Antibody Fv designs against EthD

The binder covered a short helical stretch and nearby loops of the ethyl tert-butyl ether degradation protein EthD from Alphaproteobacteria, a surface that mixes hydrophobic side chains with charged, mostly acidic ones. All structures and binding changes here were computed rather than measured, reflecting how a predictive model rated each variant's interface.

Target sequence: MPMPRFKMLVFSEPFEGREEDFNTWYTGRHLDDICALPGFSGAQRFKLHSVSMGKTLNKYLAIYDLEHDDPDWVVENMFAHRDTAAMPIDPAFNLDATTVMVYEELTPPVTAKS

Starting Fv: VH: QVQLQESGPGLVKPSETLSLTCTVSGGSVSSSDIVLGWIRQPPGKGLEWIGSIQDEILTHYNPSLKSRVTISVDTSKNQFSLKMNSMTAADTAVYYCARLDLELDRRIGYLRPSDKEYWGQGTLVTVSS VL: QSALTQPPSVSGAPGQRVAISCTGSSAYINGVTDVHWYQQLPRTAPKLLIYGNNKRPSGVPDRFSGSQSGTSASLVITGLQPEDEADYFCQSFRTVSRTAVFGTGTKVTVL

Here is the predicted structure of the unmutated complex.
């Protein structure tokens, strides 16, 4: 019953002048392409709104839900599918500016009380 | 040139804790682009990976040793360390520290090992009464 | 029970070809892991001979070559020379976890 739960965080940004192509591809298919792979259970994209403390990494963030006993295999398998027919990568994607990291959930979600 | 040197006791009593330190010169111990590791080799036997640390906090250990191994980094001394509890005669081995540099593989889009890999000369640790 | 199995020994005369196999399960050798090969002379640290399945570091003679297919990897030495007499280890490196496992080792004897 217990499902090991992780988040894969992808901080990224497009090449200069390619922001529309980047967002069209990312929202239009990329999240779905990744979520079609074993071990991914959901995804959502975010755009940087403000920085109140610390340093920014990138303009865009994608957060993926991982549910698997071997999260490292899930990510390894995703990289093996990258830029294949099943998961094309748009040329607007700036690989040099991308950070991928995985966090293990320490708690269940906490919801606000009324 | 990056150079690694192990230091620590050559003799450890059974049940005691081994502490080894690897001093790095000519390079960093803190970067997302490097992996610092410990490997051992019992006399006349093969190599066994003990564990690694990346970016000071990301540790991974050999499952057979995980319960008694800790690897840590001291950036102020440019060193990283191995601590292994509950030593037995089976732990007698030459212990190596190593550093592996990573490079971006642009075809698949993530960091992979490069040809830059550095090993210490090794230090024999004997577990004996 | 090692995760990566190598023959305990191989031998050849000078000038001959020898091959060393490294076999494992798909958890250890597959399309996303890197297989490395190390040469170890007596009383010395291992020396990187092949990385990334088939790449040679600078200074490694081209008579050494590596390959990977399915759940197996292979190191081939052509033009065998007396100085090639050593122990050879394969290693599977998992790229995301930065973890490794070594093969059982092969002693190469030059006759």
């Amino acid at each position: 019953m217990p499902m090991p739960r992780f988040k894969m965080l992808v901080f990224s940004e497009p090449f200069e002048g390619r922001e529309e192509d980047f967002n069209t591809w990312y929202t239009g298919r990329h999240l779905d392409d990744i979520c079609a792979l074993p071990g991914f259970s959901g995804a959502q994209r975010f755009k940087l709104h403000s920085v109140s403390m610390g340093k920014t990494l990138n303009k865009y963030l994608a957060i993926y839900d991982l549910e698997h006993d071997d999260p490292d295999w899930v990510v390894e398998n995703m990289f093996a599918h990258r830029d294949t027919a099943a998961m094309p990568i748009d040329p607007a994607f700036n690989l040099d500016a991308t950070t991928v990291m995985v966090y293990e959930e320490l708690t269940p979600p906490v919801t606000a009380k009324s | 040139q990056v150079q690694l040197q192990e230091s620590g006791p050559g003799l450890v009593k059974p049940s005691e804790t081994l502490s080894l330190t690897c001093t790095v010169s000519g390079g960093s111990v803190s970067s997302s682009d490097i992996v610092l590791g410990w490997i051992r080799q019992p006399p006349g036997k093969g190599l066994e990976w003990i564990g690694s640390i990346q970016d000071e906090i990301l540790t991974h250990y050999n499952p057979s040793l995980k319960s008694r191994v800790t690897i840590s980094v001291d950036t102020s001394k440019n060193q990283f360390s191995l601590k292994m509890n509950s030593m037995t005669a089976a732990d007698t081995a030459v212990y190596y520290c190593a550093r592996l540099d990573l490079e971006l593989d642009r075809r698949i889009g993530y960091l992979r090992p490069s040809d830059k890999e550095y090993w210490g000369q090794g230090t024999l640790v004997t577990v004996s009464s | 029970q090692s995760a990566l199995t190598q023959p305990p020994s191989v031998s050849g005369a000078p000038g001959q070809r020898v091959a060393i196999s490294c076999t494992g399960s798909s958890a250890y050798i597959n399309g996303v892991t890197d297989v490395h090969w190390y040469q170890q002379l007596p009383r010395t640290a291992p020396k990187l001979l092949i990385y990334g399945n088939n790449k040679r570091p600078s200074g490694v003679p081209d008579r050494f070559s590596g390959s990977q297919s399915g759940t197996s990897a292979s190191l081939v030495i052509t033009g065998l020379q007396p100085e090639d007499e050593a122990d050879y280890f394969c290693q599977s490196f998992r790229t995301v976890s930065r973890t490794a496992v070594f093969g059982t080792g092969t002693k190469v004897t030059v006759l």

Binder residues are marked HC (heavy chain) or LC (light chain), and unmarked residues belong to the target. Numbering is sequential along each chain and follows no antibody scheme.

In the starting model, CDR-H3 placed HC Leu104 against Leu95 and HC Tyr110 against Phe79. HC Arg106 formed a salt bridge with Asp96, and HC Gly109 made a backbone hydrogen bond to Arg82. In CDR-L1, LC Val32 rested on Glu76 and Ala80. In CDR-L3, LC Arg94 paired with Asp70 and Glu76, LC Val96 lay across Asp72, Val75, Glu76 and Phe79, and LC Ser97 met Asp72.

Design 1. Given HC p.Arg106Gln/HC p.Tyr110Trp/LC p.Ser97Arg, the Fv was predicted to bind the target worse. The original residues had engaged Asp96, Phe79 and Asp72, respectively, but the variant could not be placed reliably, so its contacts were unknown. Losing the positive charge opposite Asp96 was one possible cause. The starting Fv remained the current lead.

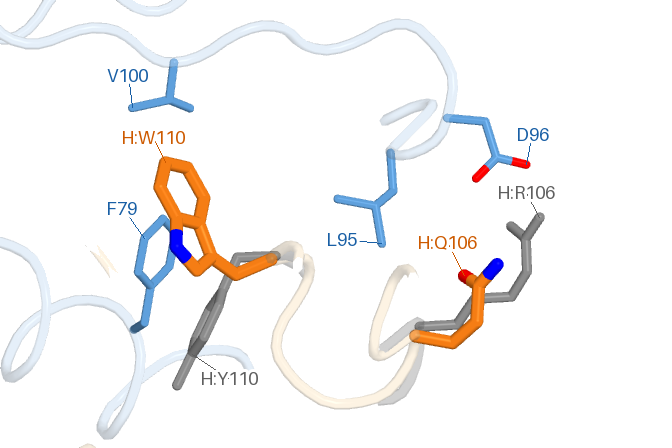
HC p.Tyr110Trp and HC p.Arg106Gln are shown with target Phe79, Leu95, Asp96 and Val100, with old side chains in gray, new ones in orange and target residues in blue. Dashes in these pictures mark polar contacts in a single prediction; the text follows the consensus of the predictions, so the two can differ.

Design 2. When LC p.Thr95Tyr was applied, predicted binding went up. The threonine in CDR-L3 had only grazed Glu76, whereas the tyrosine lay against Glu76 and Phe79 and made a backbone hydrogen bond to Glu76. Its aromatic ring probably covered helix surface beyond threonine's reach. Elsewhere, HC Arg107 gained a hydrogen bond to the Phe79 backbone, HC Ile108 met Phe79 and HC Tyr110 reached Val100, while HC Leu104 left Leu95 and LC Arg94 lost its salt bridge with Glu76. This became the current lead.

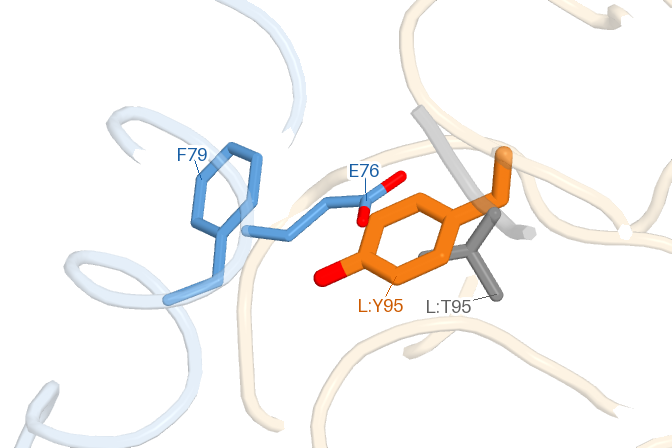
LC p.Thr95Tyr is shown with target Glu76 and Phe79.

Design 3. HC p.Arg106Phe/HC p.Gly109Ala/LC p.Tyr95Thr seemed to hurt modelled binding badly. HC Phe106 could not keep the Asp96 salt bridge, and LC Thr95 retained the backbone bond to Glu76 but not the packing against Glu76 and Phe79. HC Ala109 gained contact with Arg82 and Leu95, including a backbone hydrogen bond to Arg82. The missing charge and tyrosine ring were plausible causes, though their effects could not be separated. The current lead stood.

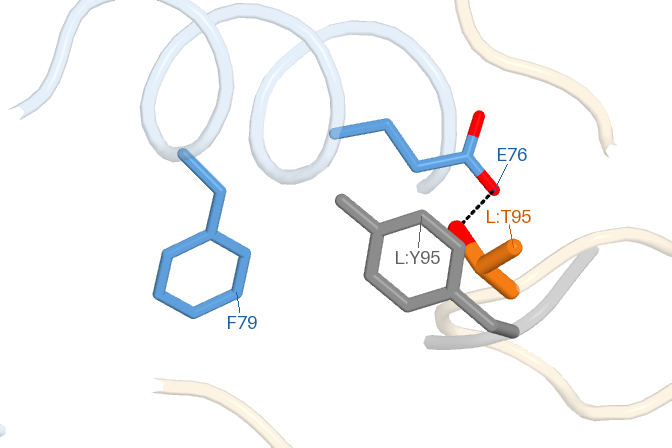
LC p.Tyr95Thr is shown with target Glu76 and Phe79.

Design 4. The predicted affinity of the HC p.Tyr110Ala/HC p.Glu117Asp variant, set against the current lead, came out far ahead. HC Ala110 still touched Phe79 but gave up Val100, and HC position 117, also in CDR-H3, had no lasting target contact in either form. HC Leu104 returned to Leu95, HC Arg106 added a backbone hydrogen bond to Arg82, and LC Val96 gained packing against Phe79. Removing the bulky ring may have let the loops settle better, although neither substitution was tested alone. Both were carried forward.

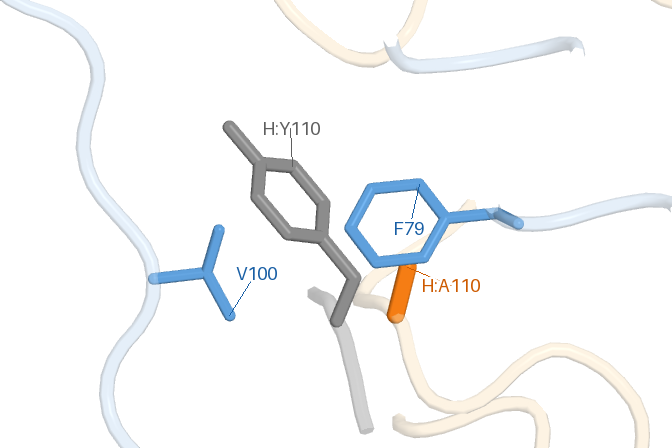
HC p.Tyr110Ala is shown with target Phe79 and Val100.

Design 5. By prediction, HC p.Ile108Met/HC p.Gly109Leu left the Fv binding much less tightly. HC Met108 kept the Phe79 contact and added Ala80. Where glycine had only brushed the target, HC Leu109 pressed against Arg82, Ile89 and Leu95 and made a backbone bond to Arg82. However, the hydrogen bonds from HC Arg106 to Arg82 and from LC Thr33 to Glu76 disappeared. The loop may have needed glycine's small size or flexibility more than extra packing. Neither substitution was kept.

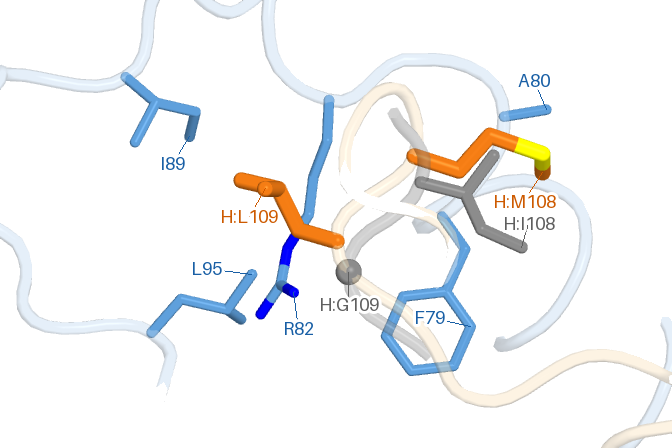
HC p.Gly109Leu and HC p.Ile108Met are shown with target Phe79, Ala80, Arg82, Ile89 and Leu95.

Design 6. A substitution was made in CDR-L2: LC p.Pro57Ala. The computed outcome for binding was essentially no change. Neither residue consistently reached the target, and the hydrogen bond from LC Thr33 to Glu76 was lost at no evident cost. The current lead was retained.

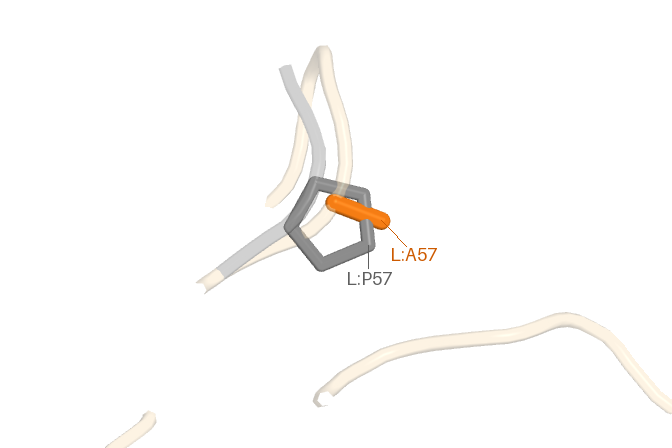
LC p.Pro57Ala is shown, with no target residue near enough to draw.

Design 7. Given HC p.Arg107Lys/LC p.Val96Ile, the Fv was expected to bind worse. HC position 107 stayed at the fringe of the interface, near Arg82. LC Ile96 covered the same helix residues as valine but lost the backbone hydrogen bond to Glu76. LC Tyr95 also came off Phe79, although LC Arg94 regained its salt bridge with Glu76. The larger isoleucine may have disturbed the seating of CDR-L3. The pair was dropped.

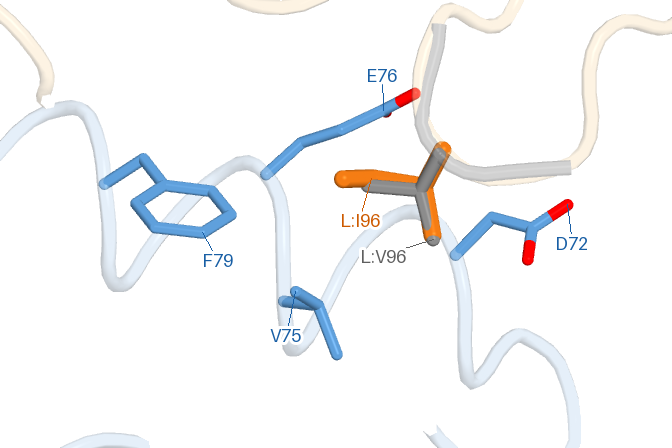
LC p.Val96Ile is shown with target Asp72, Val75, Glu76 and Phe79.

Design 8. When HC p.Arg106Trp/HC p.Ala110Phe was applied, predicted binding went down sharply. HC Trp106 leaned on Asp96, without arginine's salt bridge or its backbone bond to Arg82. HC Phe110 reached Val100 as well as Phe79, while HC Leu104 lost Leu95, echoing the arrangement in design 2. An uncharged ring facing an acid and renewed bulk beside Phe79 could both have contributed. The current lead stood.

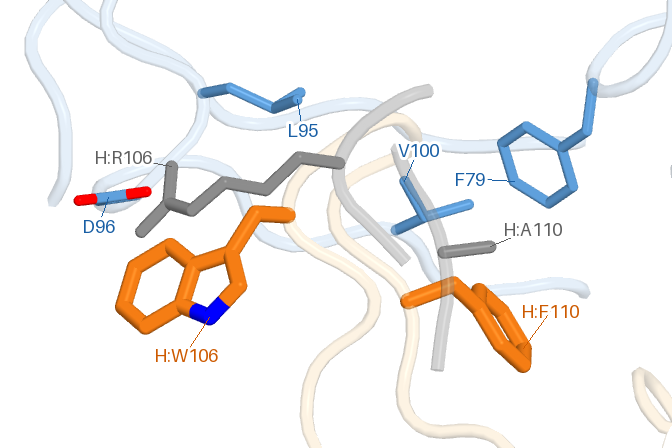
HC p.Arg106Trp and HC p.Ala110Phe are shown with target Phe79, Leu95, Asp96 and Val100.

Design 9. HC p.Leu104Ile/LC p.Val32Ile/LC p.Tyr95Phe seemed about binding-neutral in the model. HC Ile104 no longer held Leu95, and LC position 32 shifted from Trp73 and Glu76 to Glu76, Asn77 and Ala80. LC Phe95 kept the packing against Glu76 and Phe79, suggesting that the ring mattered more than the hydroxyl. Backbone bonds from CDR-L3 to Glu76 were lost, perhaps offset by LC Arg94 pairing with Glu76 and HC Arg107 bonding to Arg82. The set was not adopted.

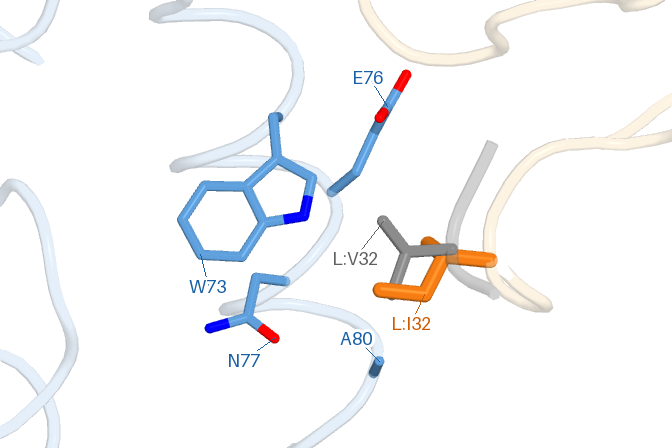
LC p.Val32Ile is shown with target Trp73, Glu76, Asn77 and Ala80.

Design 10. The computed affinity of the HC p.Leu102Phe/HC p.Pro113Ala/LC p.Val35Ile variant came out ahead of the current lead. None of these CDR-H3 and CDR-L1 positions had a persistent target contact before or after. Elsewhere, LC Thr33 lost its bond to Glu76 and LC Val96 left Asp72. The contacts did not explain the gain, though an effect on loop shape was possible. All three substitutions were carried forward.

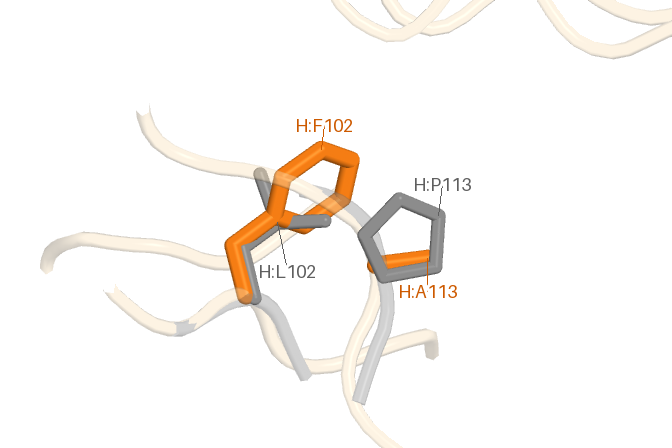
HC p.Leu102Phe and HC p.Pro113Ala are shown, with no target residue near enough to draw.

Design 11. HC p.Ile108Leu/HC p.Gly109Arg/LC p.Tyr95Phe left the Fv, as modelled, binding far less tightly. HC Arg109 went well beyond glycine's glancing contacts, forming a salt bridge with Asp83 and a backbone bond to Arg82 and lying against Ile89 and Leu95. Yet HC Leu108 largely withdrew from Phe79, and HC Arg106 lost its bond to Arg82, as in design 5. LC Phe95 preserved the tyrosine's contacts, which pointed to CDR-H3 as the likelier source of the decline. The set was dropped.

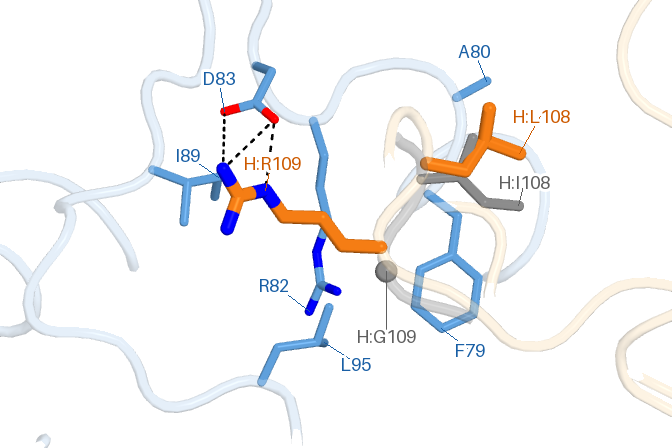
HC p.Gly109Arg and HC p.Ile108Leu are shown with target Phe79, Ala80, Arg82, Asp83, Ile89 and Leu95.

Design 12. A substitution was made in CDR-L3: LC p.Arg94His. The predicted outcome for binding was little or no change. Histidine gave up the Asp70 salt bridge, stayed against Asp72, and gained packing and a hydrogen bond at Glu76, to which LC Thr33 also bonded again. This salt bridge therefore appeared replaceable by other polar contacts. The current lead kept its arginine.

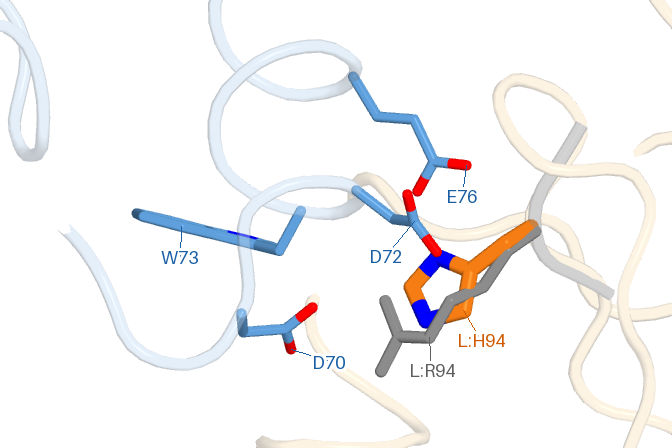
LC p.Arg94His is shown with target Asp70, Asp72, Trp73 and Glu76.

Design 13. HC p.Phe102Leu/HC p.Ala110Tyr/LC p.Tyr95Thr seemed to hurt computed binding severely. Each restored a starting residue. HC Leu102 stayed off the target and HC Tyr110 still met Phe79, but LC Thr95 kept only its backbone bond to Glu76. HC Ile108 lost Phe79, and LC Val32 lost Trp73 and Asn77. Poorer coverage of the helix was the likely cause, despite LC Arg94 returning to Glu76 and LC Val96 to Asp72. The current lead stood.

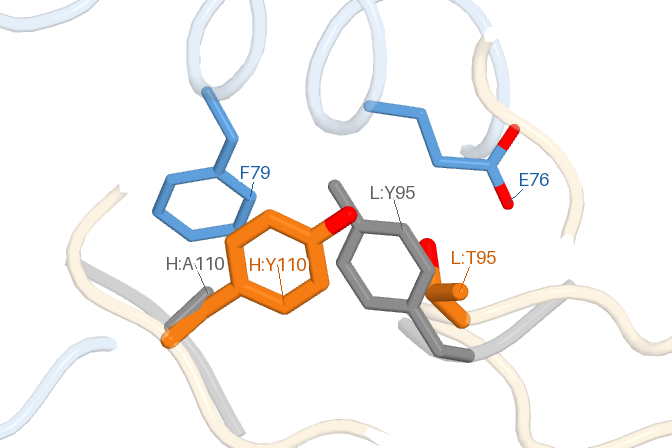
LC p.Tyr95Thr and HC p.Ala110Tyr are shown with target Glu76 and Phe79.

Design 14. When HC p.Ala110Val/LC p.Ser97Tyr was applied, predicted binding fell steeply. HC Ala110 had sat against Phe79, and LC Ser97 had hydrogen-bonded to Asp72. The variant yielded no dependable binding geometry, so crowding by either larger side chain remained a guess. Neither was kept.

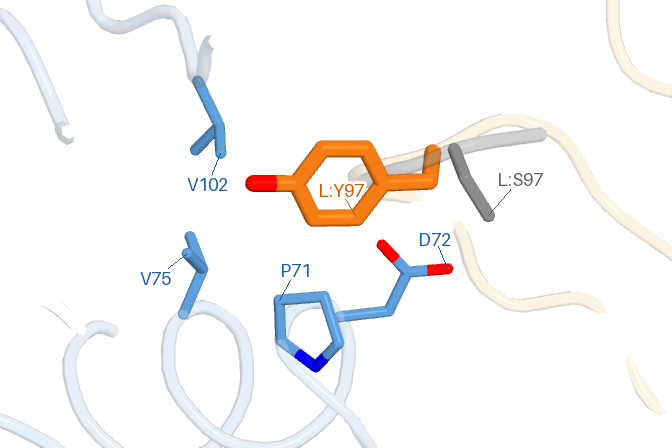
LC p.Ser97Tyr is shown with target Pro71, Asp72, Val75 and Val102.

Design 10 was the best overall, with a confidently modelled interface and predicted binding far better than that of the starting Fv. It carried HC p.Leu102Phe/HC p.Tyr110Ala/HC p.Pro113Ala/HC p.Glu117Asp/LC p.Val35Ile/LC p.Thr95Tyr.

Final Fv: VH: QVQLQESGPGLVKPSETLSLTCTVSGGSVSSSDIVLGWIRQPPGKGLEWIGSIQDEILTHYNPSLKSRVTISVDTSKNQFSLKMNSMTAADTAVYYCARLDFELDRRIGALRASDKDYWGQGTLVTVSS VL: QSALTQPPSVSGAPGQRVAISCTGSSAYINGVTDIHWYQQLPRTAPKLLIYGNNKRPSGVPDRFSGSQSGTSASLVITGLQPEDEADYFCQSFRYVSRTAVFGTGTKVTVL

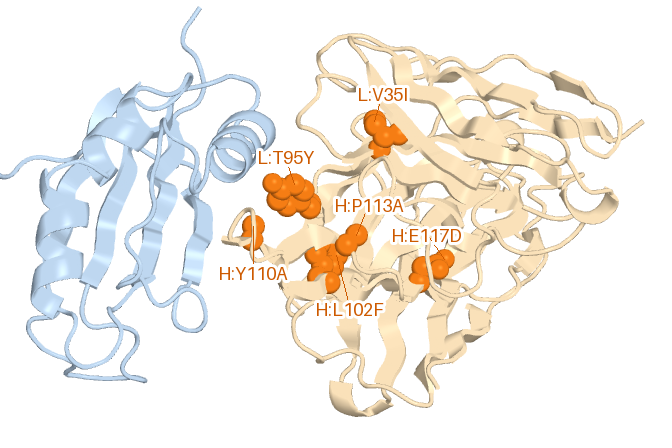
The final complex is shown with the target in pale blue, the binder in pale orange and side chains that differ from the start as orange spheres.

The predictions favored a close fit around target Glu76 and Phe79: an aromatic ring at LC 95 (the only gain traced to a single substitution), valine at LC 96, isoleucine at HC 108 and a small alanine at HC 110. At the neighboring target loops, they favored HC Arg106 pairing with Asp96 and bonding to Arg82, with glycine at HC 109 and HC Leu104 against Leu95. LC Val32 on the helix and LC Ser97 at Asp72 rounded out the interface, and LC 94 accepted arginine or histidine facing the acidic residues. The predictions argued against removing the charge at HC 106, removing the ring at LC 95, or enlarging HC 109, HC 110, LC 96 or LC 97, even where new contacts formed, though nearly all of that evidence came from combined substitutions.